The starting design is a nanobody modelled against helices of the flagellar protein FliT from Ignavibacteria.

Target: MLEEFIKNISLLLDDVINCLNDLNEDNFDELYPRVVIDMKEVHAIKQMLQSKYNGDDLMIFNIELLEKTKLIQTKFDNIIEYKEKEQADILMQLQKMQNNRKLANYR

Starting nanobody, numbered sequentially: QVQLQESGGGLVQAGGSLRLSCAASGSLSGPIRTGWYRQAPGKQREFVAISSGENAELAGSVKGRFTISRDNAKNTVYLQMNSLEPEDTAVYYCNVKQNGRDYWGQGTQVTVSA

Computed backbone of the complex, before any changes:
């Protein structure tokens, strides 16, 4: 039934949102694979629905899922931005250490 | 309500293989994420493998050596472990997420001797 598949997508998206809300440096390796596998399943269900149902039947449910999808995208964008800033800070500190060592050794 | 029971653990020499089974009591329906986690003494539980539908993710340390699968007719999840190393020694836990709820087994001991 179409309604059951849409409920299943909604449950998967809720799990992704909860994982992303709880995500931190200590649990990343545990939670990120859950996010990845859930989103792959959402994609697989979406492809199956597009092959079995017409667009009019699917359009109503797309609206209900859009808010969750937007929230998930925002969460991913924030995680990516944070990780890029952290890497840049680490590289800056390493450059400072190398420069200080060169100054100490030039004599 | 789903109850999980792991089996297939034991003692094996390095380079050997084991197949873990996780039998579910009750019907597994809807979007089902199945997985295996492990915990060595004094360490935090870590991710080993998960699957959903046709997709699977494995931890980098076991990729190429372990395979996760499911037999829907038997309501059973499997972890095939090949080329075992002493570092794989741990209690292995089965996990199933269904309808927004997580279910965990009691664990099965895997010991890999040098």
């Amino acid at each position: 039934m179409l309604e059951e598949f849409i409920k299943n997508i909604s449950l998967l998206l809720d799990d992704v949102i909860n994982c992303l809300n709880d995500l931190n440096e200590d649990n990343f390796d545990e939670l990120y694979p859950r996010v990845v596998i859930d989103m792959k399943e959402v994609h697989a269900i979406k492809q199956m629905l597009q092959s079995k149902y017409n667009g009019d039947d699917l359009m109503i449910f797309n609206i209900e899922l859009l808010e969750k999808t937007k929230l998930i995208q925002t969460k991913f964008d924030n995680i990516i931005e944070y990780k890029e800033k952290e890497q840049a800070d680490i590289l800056m500190q390493l450059q400072k250490m190398q420069n200080n060592r060169k100054l100490a050794n030039y004599r | 309500q789903v109850q999980l029971q792991e089996s297939g653990g034991g003692l094996v020499q390095a380079g050997g293989s084991l197949r873990l089974s996780c039998a579910a009591s009750g019907s597994l329906s809807g979007p089902i994420r199945t997985g295996w986690y492990r915990q060595a003494p004094g360490k935090q539980r870590e991710f080993v493998a998960i699957s959903s539908g046709e997709n699977a993710e494995l931890a980098g340390s076991v990729k190429g050596r372990f395979t996760i699968s499911r037999d829907n007719a038997k309501n059973t999840v499997y972890l095939q472990m090949n080329s075992l190393e002493p570092e794989d020694t741990a209690v292995y836990y089965c996990n199933v997420k269904q309808n927004g709820r997580d279910y965990w087994g009691q664990g099965t001991q895997v010991t890999v001797s040098a």

In CDR1, P31 rests on target N8 and L12, and R33 forms salt bridges with target D15 and D38. Framework F47 covers target P33. CDR2 gathers around target I37, with E57 pairing with target K40, while K97 in CDR3 pairs with target D15.

All structures and outcomes here are computed, coming from comparisons of predicted interfaces and not from experiments. Each step mutates the baseline, the best design so far.

## Step 1

Q: What follows from I50K+S51K in CDR2 with N99D+D102E in CDR3?

A: The modelled interface deteriorates, and the variant cannot be placed reliably. In the baseline, I50 lies against target P33, R34 and I37. Lysine may suit this partly greasy, partly positive patch poorly, but the four mutations cannot be separated.

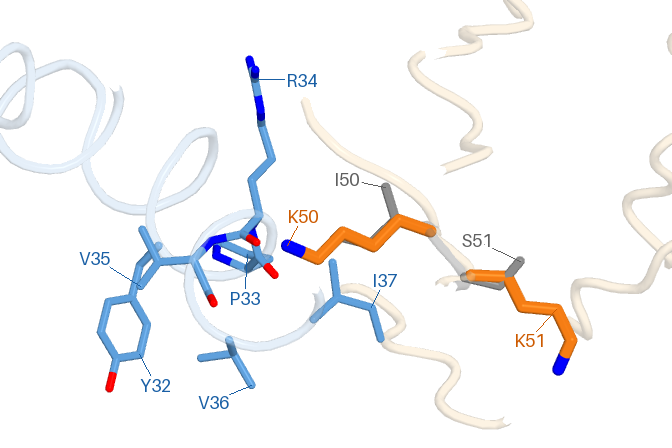
I50K and S51K overlaid on the baseline pose near target P33, R34 and I37, with old side chains gray, new ones orange and target residues blue. Only one of the repeated predictions is pictured each time, with dashes for its possible hydrogen bonds; the text follows the consensus of the predictions, so the two can differ.

## Step 2

Q: How does R33Q+G53K, spanning CDR1 and CDR2, fare?

A: The predicted effect is neutral, so the baseline stays. Q33 replaces two salt bridges with a hydrogen bond to target D38, and K53 only grazes target E41. K97 also loses target D15. Relief of the repulsion between R33 and target R34, plus new packing elsewhere, may compensate.

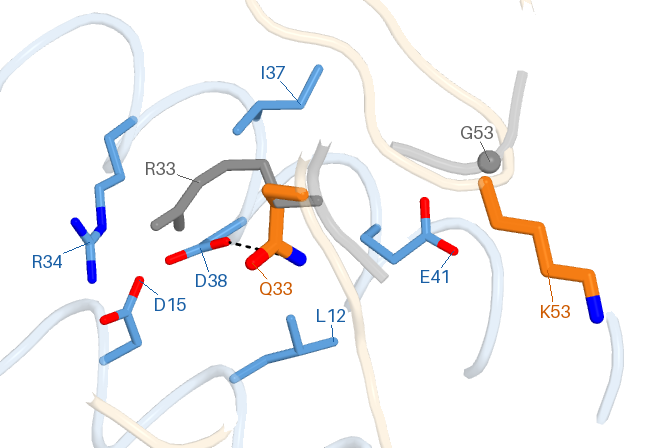
R33Q and G53K among target D15, R34, D38 and E41.

## Step 3

Q: What does E54L in CDR2 do by itself?

A: The variant is less likely to bind, by the model, and is dropped. E54 has no stable partner on the target and the mutant's pose is uncertain, so contacts do not explain the result.

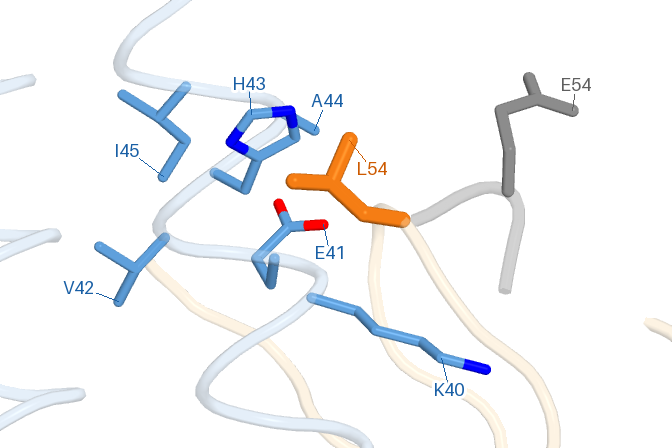
E54L overlaid on the baseline pose near target E41, A44 and I45.

## Step 4

Q: What happens when CDR2 takes S51Q+S52T+N55L+E57G?

A: This combination is expected to reduce affinity, and it yields no dependable pose. Baseline S52, N55 and E57 all touch target I37, and glycine cannot keep the salt bridge from E57 to target K40. Disturbing so much of one patch may be the cost.

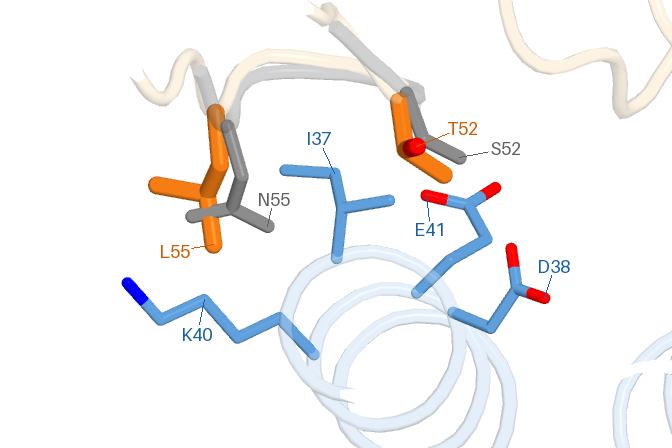
N55L and S52T overlaid on the baseline pose beside target I37, K40 and E41.

## Step 5

Q: And I50P+S51T+S52A in CDR2, with D102E in CDR3?

A: The predicted effect is negative, with the placement unresolved. Proline removes a backbone hydrogen-bond donor and could distort the strand that presents I50 and S52 to target I37, though no mutation is isolated.

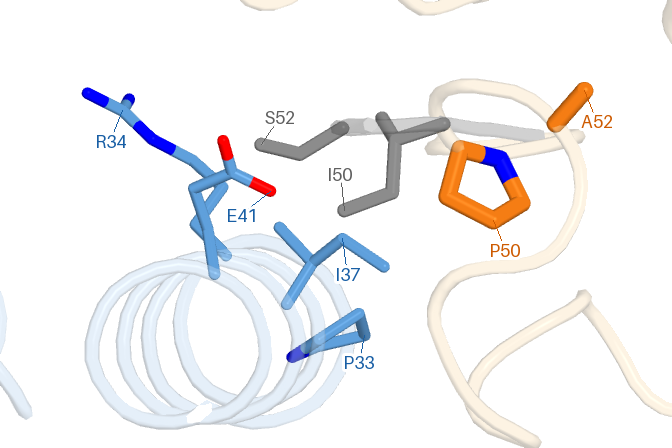
I50P and S52A overlaid on the baseline pose near target P33, R34, I37 and E41.

## Step 6

Q: What is the effect of K97F in CDR3?

A: The modelled interface improves greatly, and this becomes the baseline. K97 pairs with target D15 but also sits near the positive target R34. F97 gives up the salt bridge, escapes the repulsion and still packs against D15. A broad, uncharged ring apparently suits this spot better than a charge.

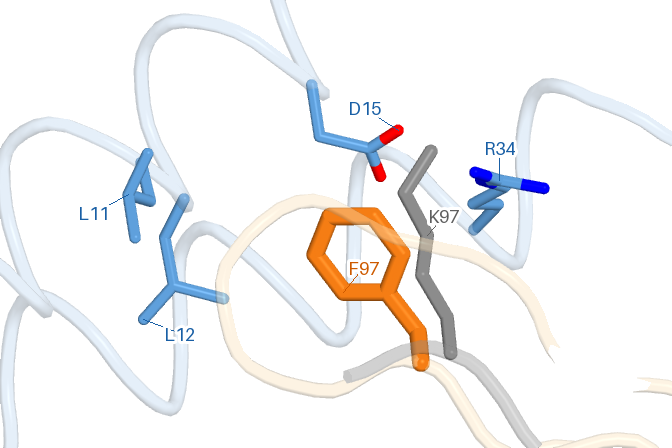
K97F beside target L11, L12, D15 and R34.

## Step 7

Q: How does G30N in CDR1 fare with G53N+E54L+E57D in CDR2?

A: The design is expected to be a stronger binder, and all four carry forward. N53 and L54 make backbone hydrogen bonds to target E41, and L54 packs against target E41, A44 and I45. Binder I32 gains target N8, L11 and L12, while N30 hardly touches the target and D57 loses the salt bridge to target K40. Since E54L alone is unfavorable in step 3, its value probably depends on the surrounding residues.

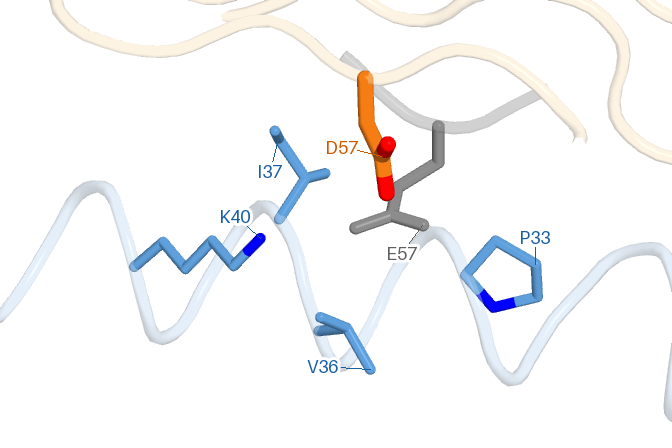
E57D near target V36, I37 and K40.

## Step 8

Q: What does F97D do in CDR3?

A: The model rates it less likely to bind, so F97 stays. The ring, which by now lies on target L11 as well as D15, gives way to a carboxylate near D15. Lost packing and charge repulsion are the likely causes.

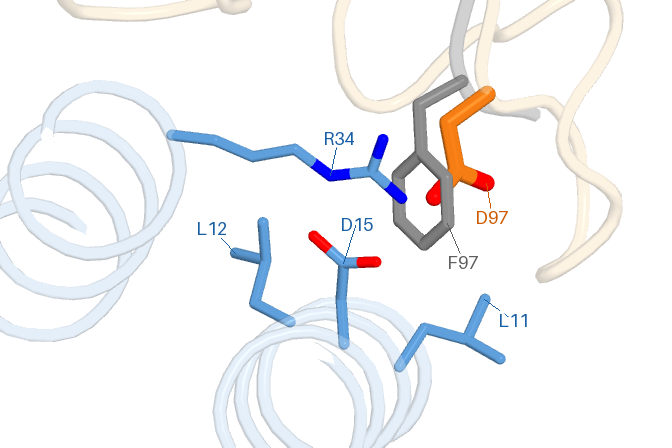
F97D facing target L11, L12, D15 and R34.

## Step 9

Q: What comes of I32L in CDR1 with N53L+N55V+A56I in CDR2?

A: Predicted affinity is essentially unchanged, and the baseline stands. L32 keeps target N8, L11 and L12, and L53 keeps the backbone bond to target E41. V55 loses the asparagine's side-chain hydrogen bonds but still touches target K40, while I56 finds no partner. New framework contacts with target N27 and E30 may offset the losses.

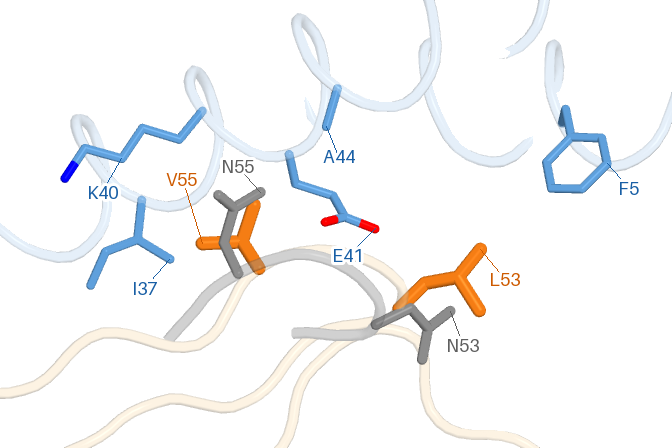
N55V and N53L near target I37, K40, E41 and A44.

## Step 10

Q: How does I32V+G100I, in CDR1 and CDR3, compare?

A: A weaker binder is expected, and the pair is set aside. V32 loses hold of target N8, L11 and L12, while I100 merely brushes target N18. Valine may be too short where isoleucine and leucine both reach, although G100I could share the cost.

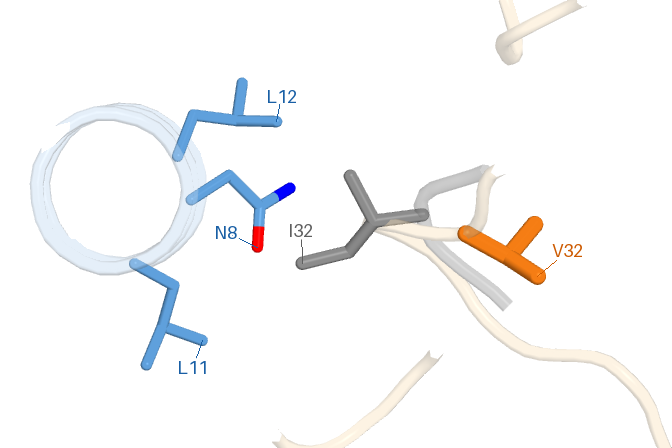
I32V opposite target N8, L11 and L12.

## Step 11

Q: What does N53S change in CDR2?

A: The modelled interface holds level, so N53 remains. Serine keeps the backbone hydrogen bond to target E41 and adds one through its side chain, without evident benefit. The main chain seems to matter most here.

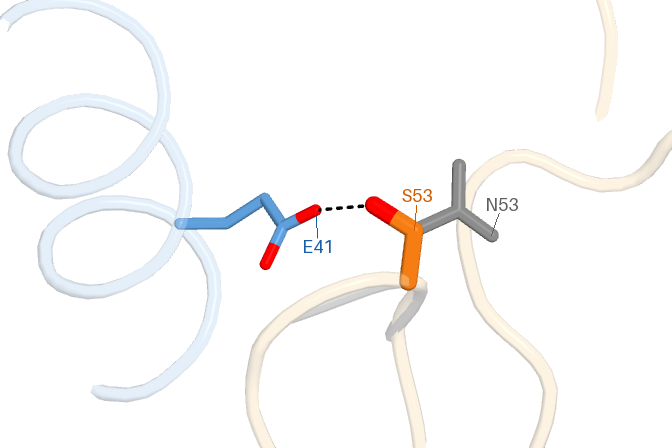
N53S beside target E41.

## Step 12

Q: What results from S52L+D102N, in CDR2 and CDR3?

A: The pair is expected to enhance affinity and joins the baseline. L52 trades a hydrogen bond to target E41 for packing across target I37 and E41. N102 gives up a salt bridge to target R34 but turns repulsion from target D15 into a hydrogen bond. Framework Y37 now bonds to target R34. Either mutation could drive the gain.

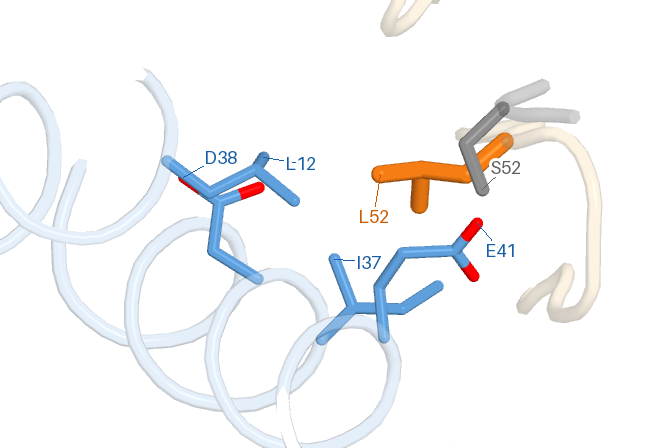
S52L among target L12, I37, D38 and E41.

## Step 13

Q: How does CDR2 respond to L52F+L54I?

A: The predicted effect is about nil, and both leucines stay. F52 reaches further, adding target L12 and D38, but I54 loses target E41, A44 and I45, and N53 loses its bond to E41. The gains and losses plausibly cancel.

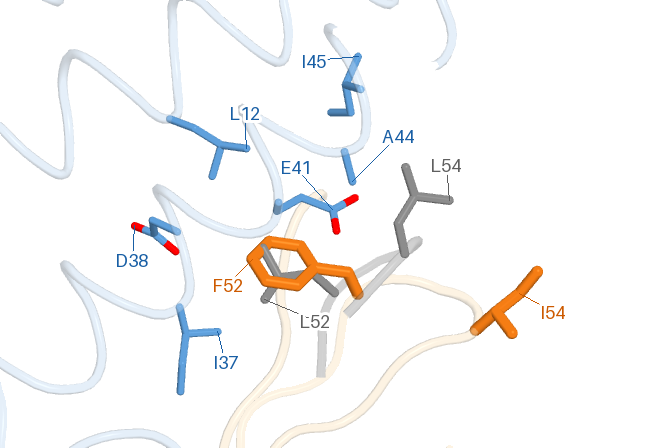
L52F and L54I with target L12, I37, E41, A44 and I45.

## Step 14

Q: What about N30P+I50E+L52I+F97L, across all three loops?

A: The modelled interface deteriorates sharply, and no trustworthy pose emerges. I50E puts a charge where the baseline packs on target I37, L52I reshapes a neighboring contact, and F97L removes the ring from target L11, L12 and D15. Any of these, or the proline, could contribute.

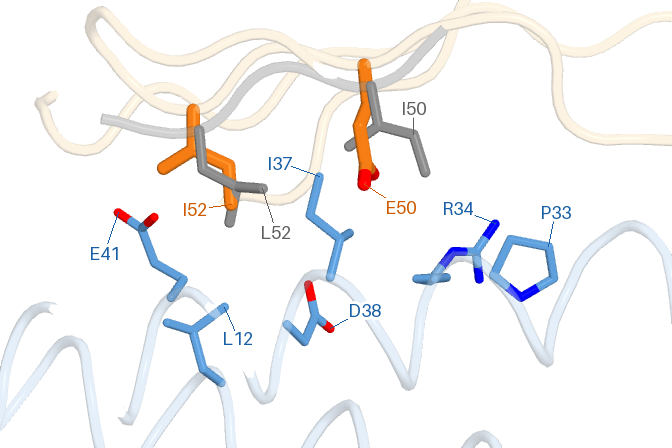
L52I and I50E overlaid on the baseline pose near target P33, R34, I37 and E41.

## Step 15

Q: What follows from L28V in CDR1 with L52R+N55V+A56I in CDR2?

A: The variant is far less likely to bind, by the model, and is dropped. R52 forms a salt bridge with target E41, but N53 and L54 lose their backbone bonds to it, and V28, V55 and I56 make no lasting contact. Because N55V+A56I is tolerated within step 9, arginine displacing the loop is a plausible but unproven cause.

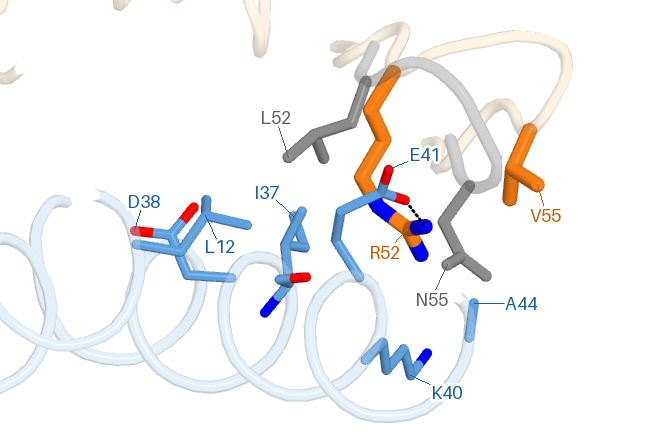
L52R and N55V near target I37, K40, E41 and A44.

## Step 16

Q: What does F97Y do in CDR3?

A: Expected affinity stays about the same, and F97 is kept. Y97 still packs against target L11 and D15, losing target L12 but gaining a hydrogen bond to the backbone of L11. The shared ring appears to be what counts.

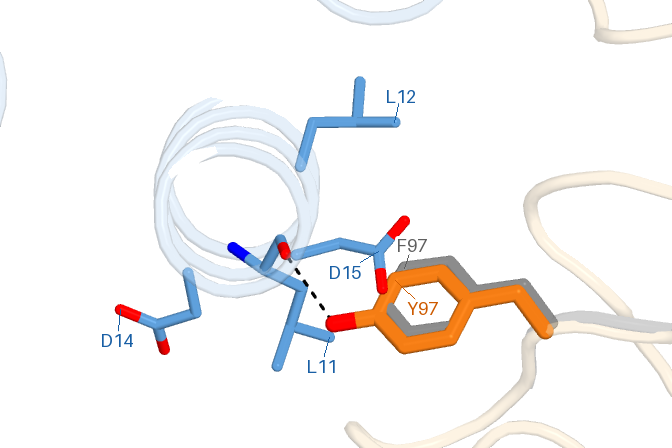
F97Y beside target L11, L12 and D15.

## What the predictions favor

The best design comes from step 12 and carries G30N+S52L+G53N+E54L+E57D+K97F+D102N. Its interface is confidently modelled, and it is expected to be a much stronger binder than the start.

Final sequence: QVQLQESGGGLVQAGGSLRLSCAASGSLSNPIRTGWYRQAPGKQREFVAISLNLNADLAGSVKGRFTISRDNAKNTVYLQMNSLEPEDTAVYYCNVFQNGRNYWGQGTQVTVSA

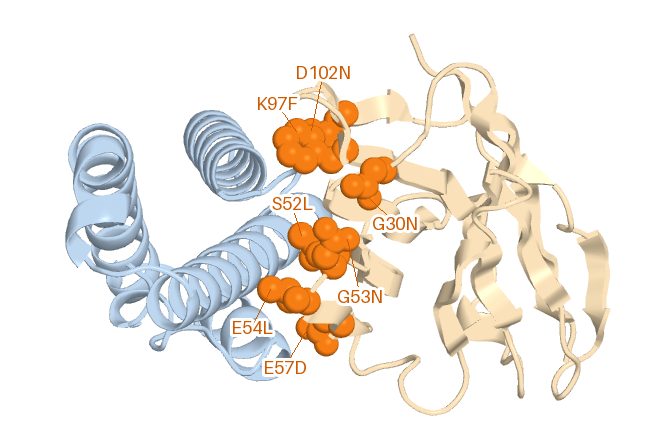
The final complex, with the target pale blue, the binder pale orange and side chains that differ from the start as orange spheres.

Around target L11, L12 and D15, the predictions favor an aromatic ring at binder position 97, the clearest single gain, and isoleucine or leucine at 32. Neutral N102 bonds to target D15, while R33 bridges target D15 and D38, though those bridges may be dispensable.

Along target I37 to I45, they favor hydrophobic side chains at binder 50, 52 and 54, with the backbone of 53 to 55 bonding to target E41. Position 53 accepts several side chains. Binder framework residues 37, 44 to 47 and 104, never mutated here, extend the interface over target E25 to R34.

The predictions argue against a charge at binder 97 and, less certainly because the mutations come in groups, against a charge at 50 or 52, proline at 50 and a shorter side chain at 32. A new salt bridge is not worth pursuing if it costs the packing and backbone bonds around target E41.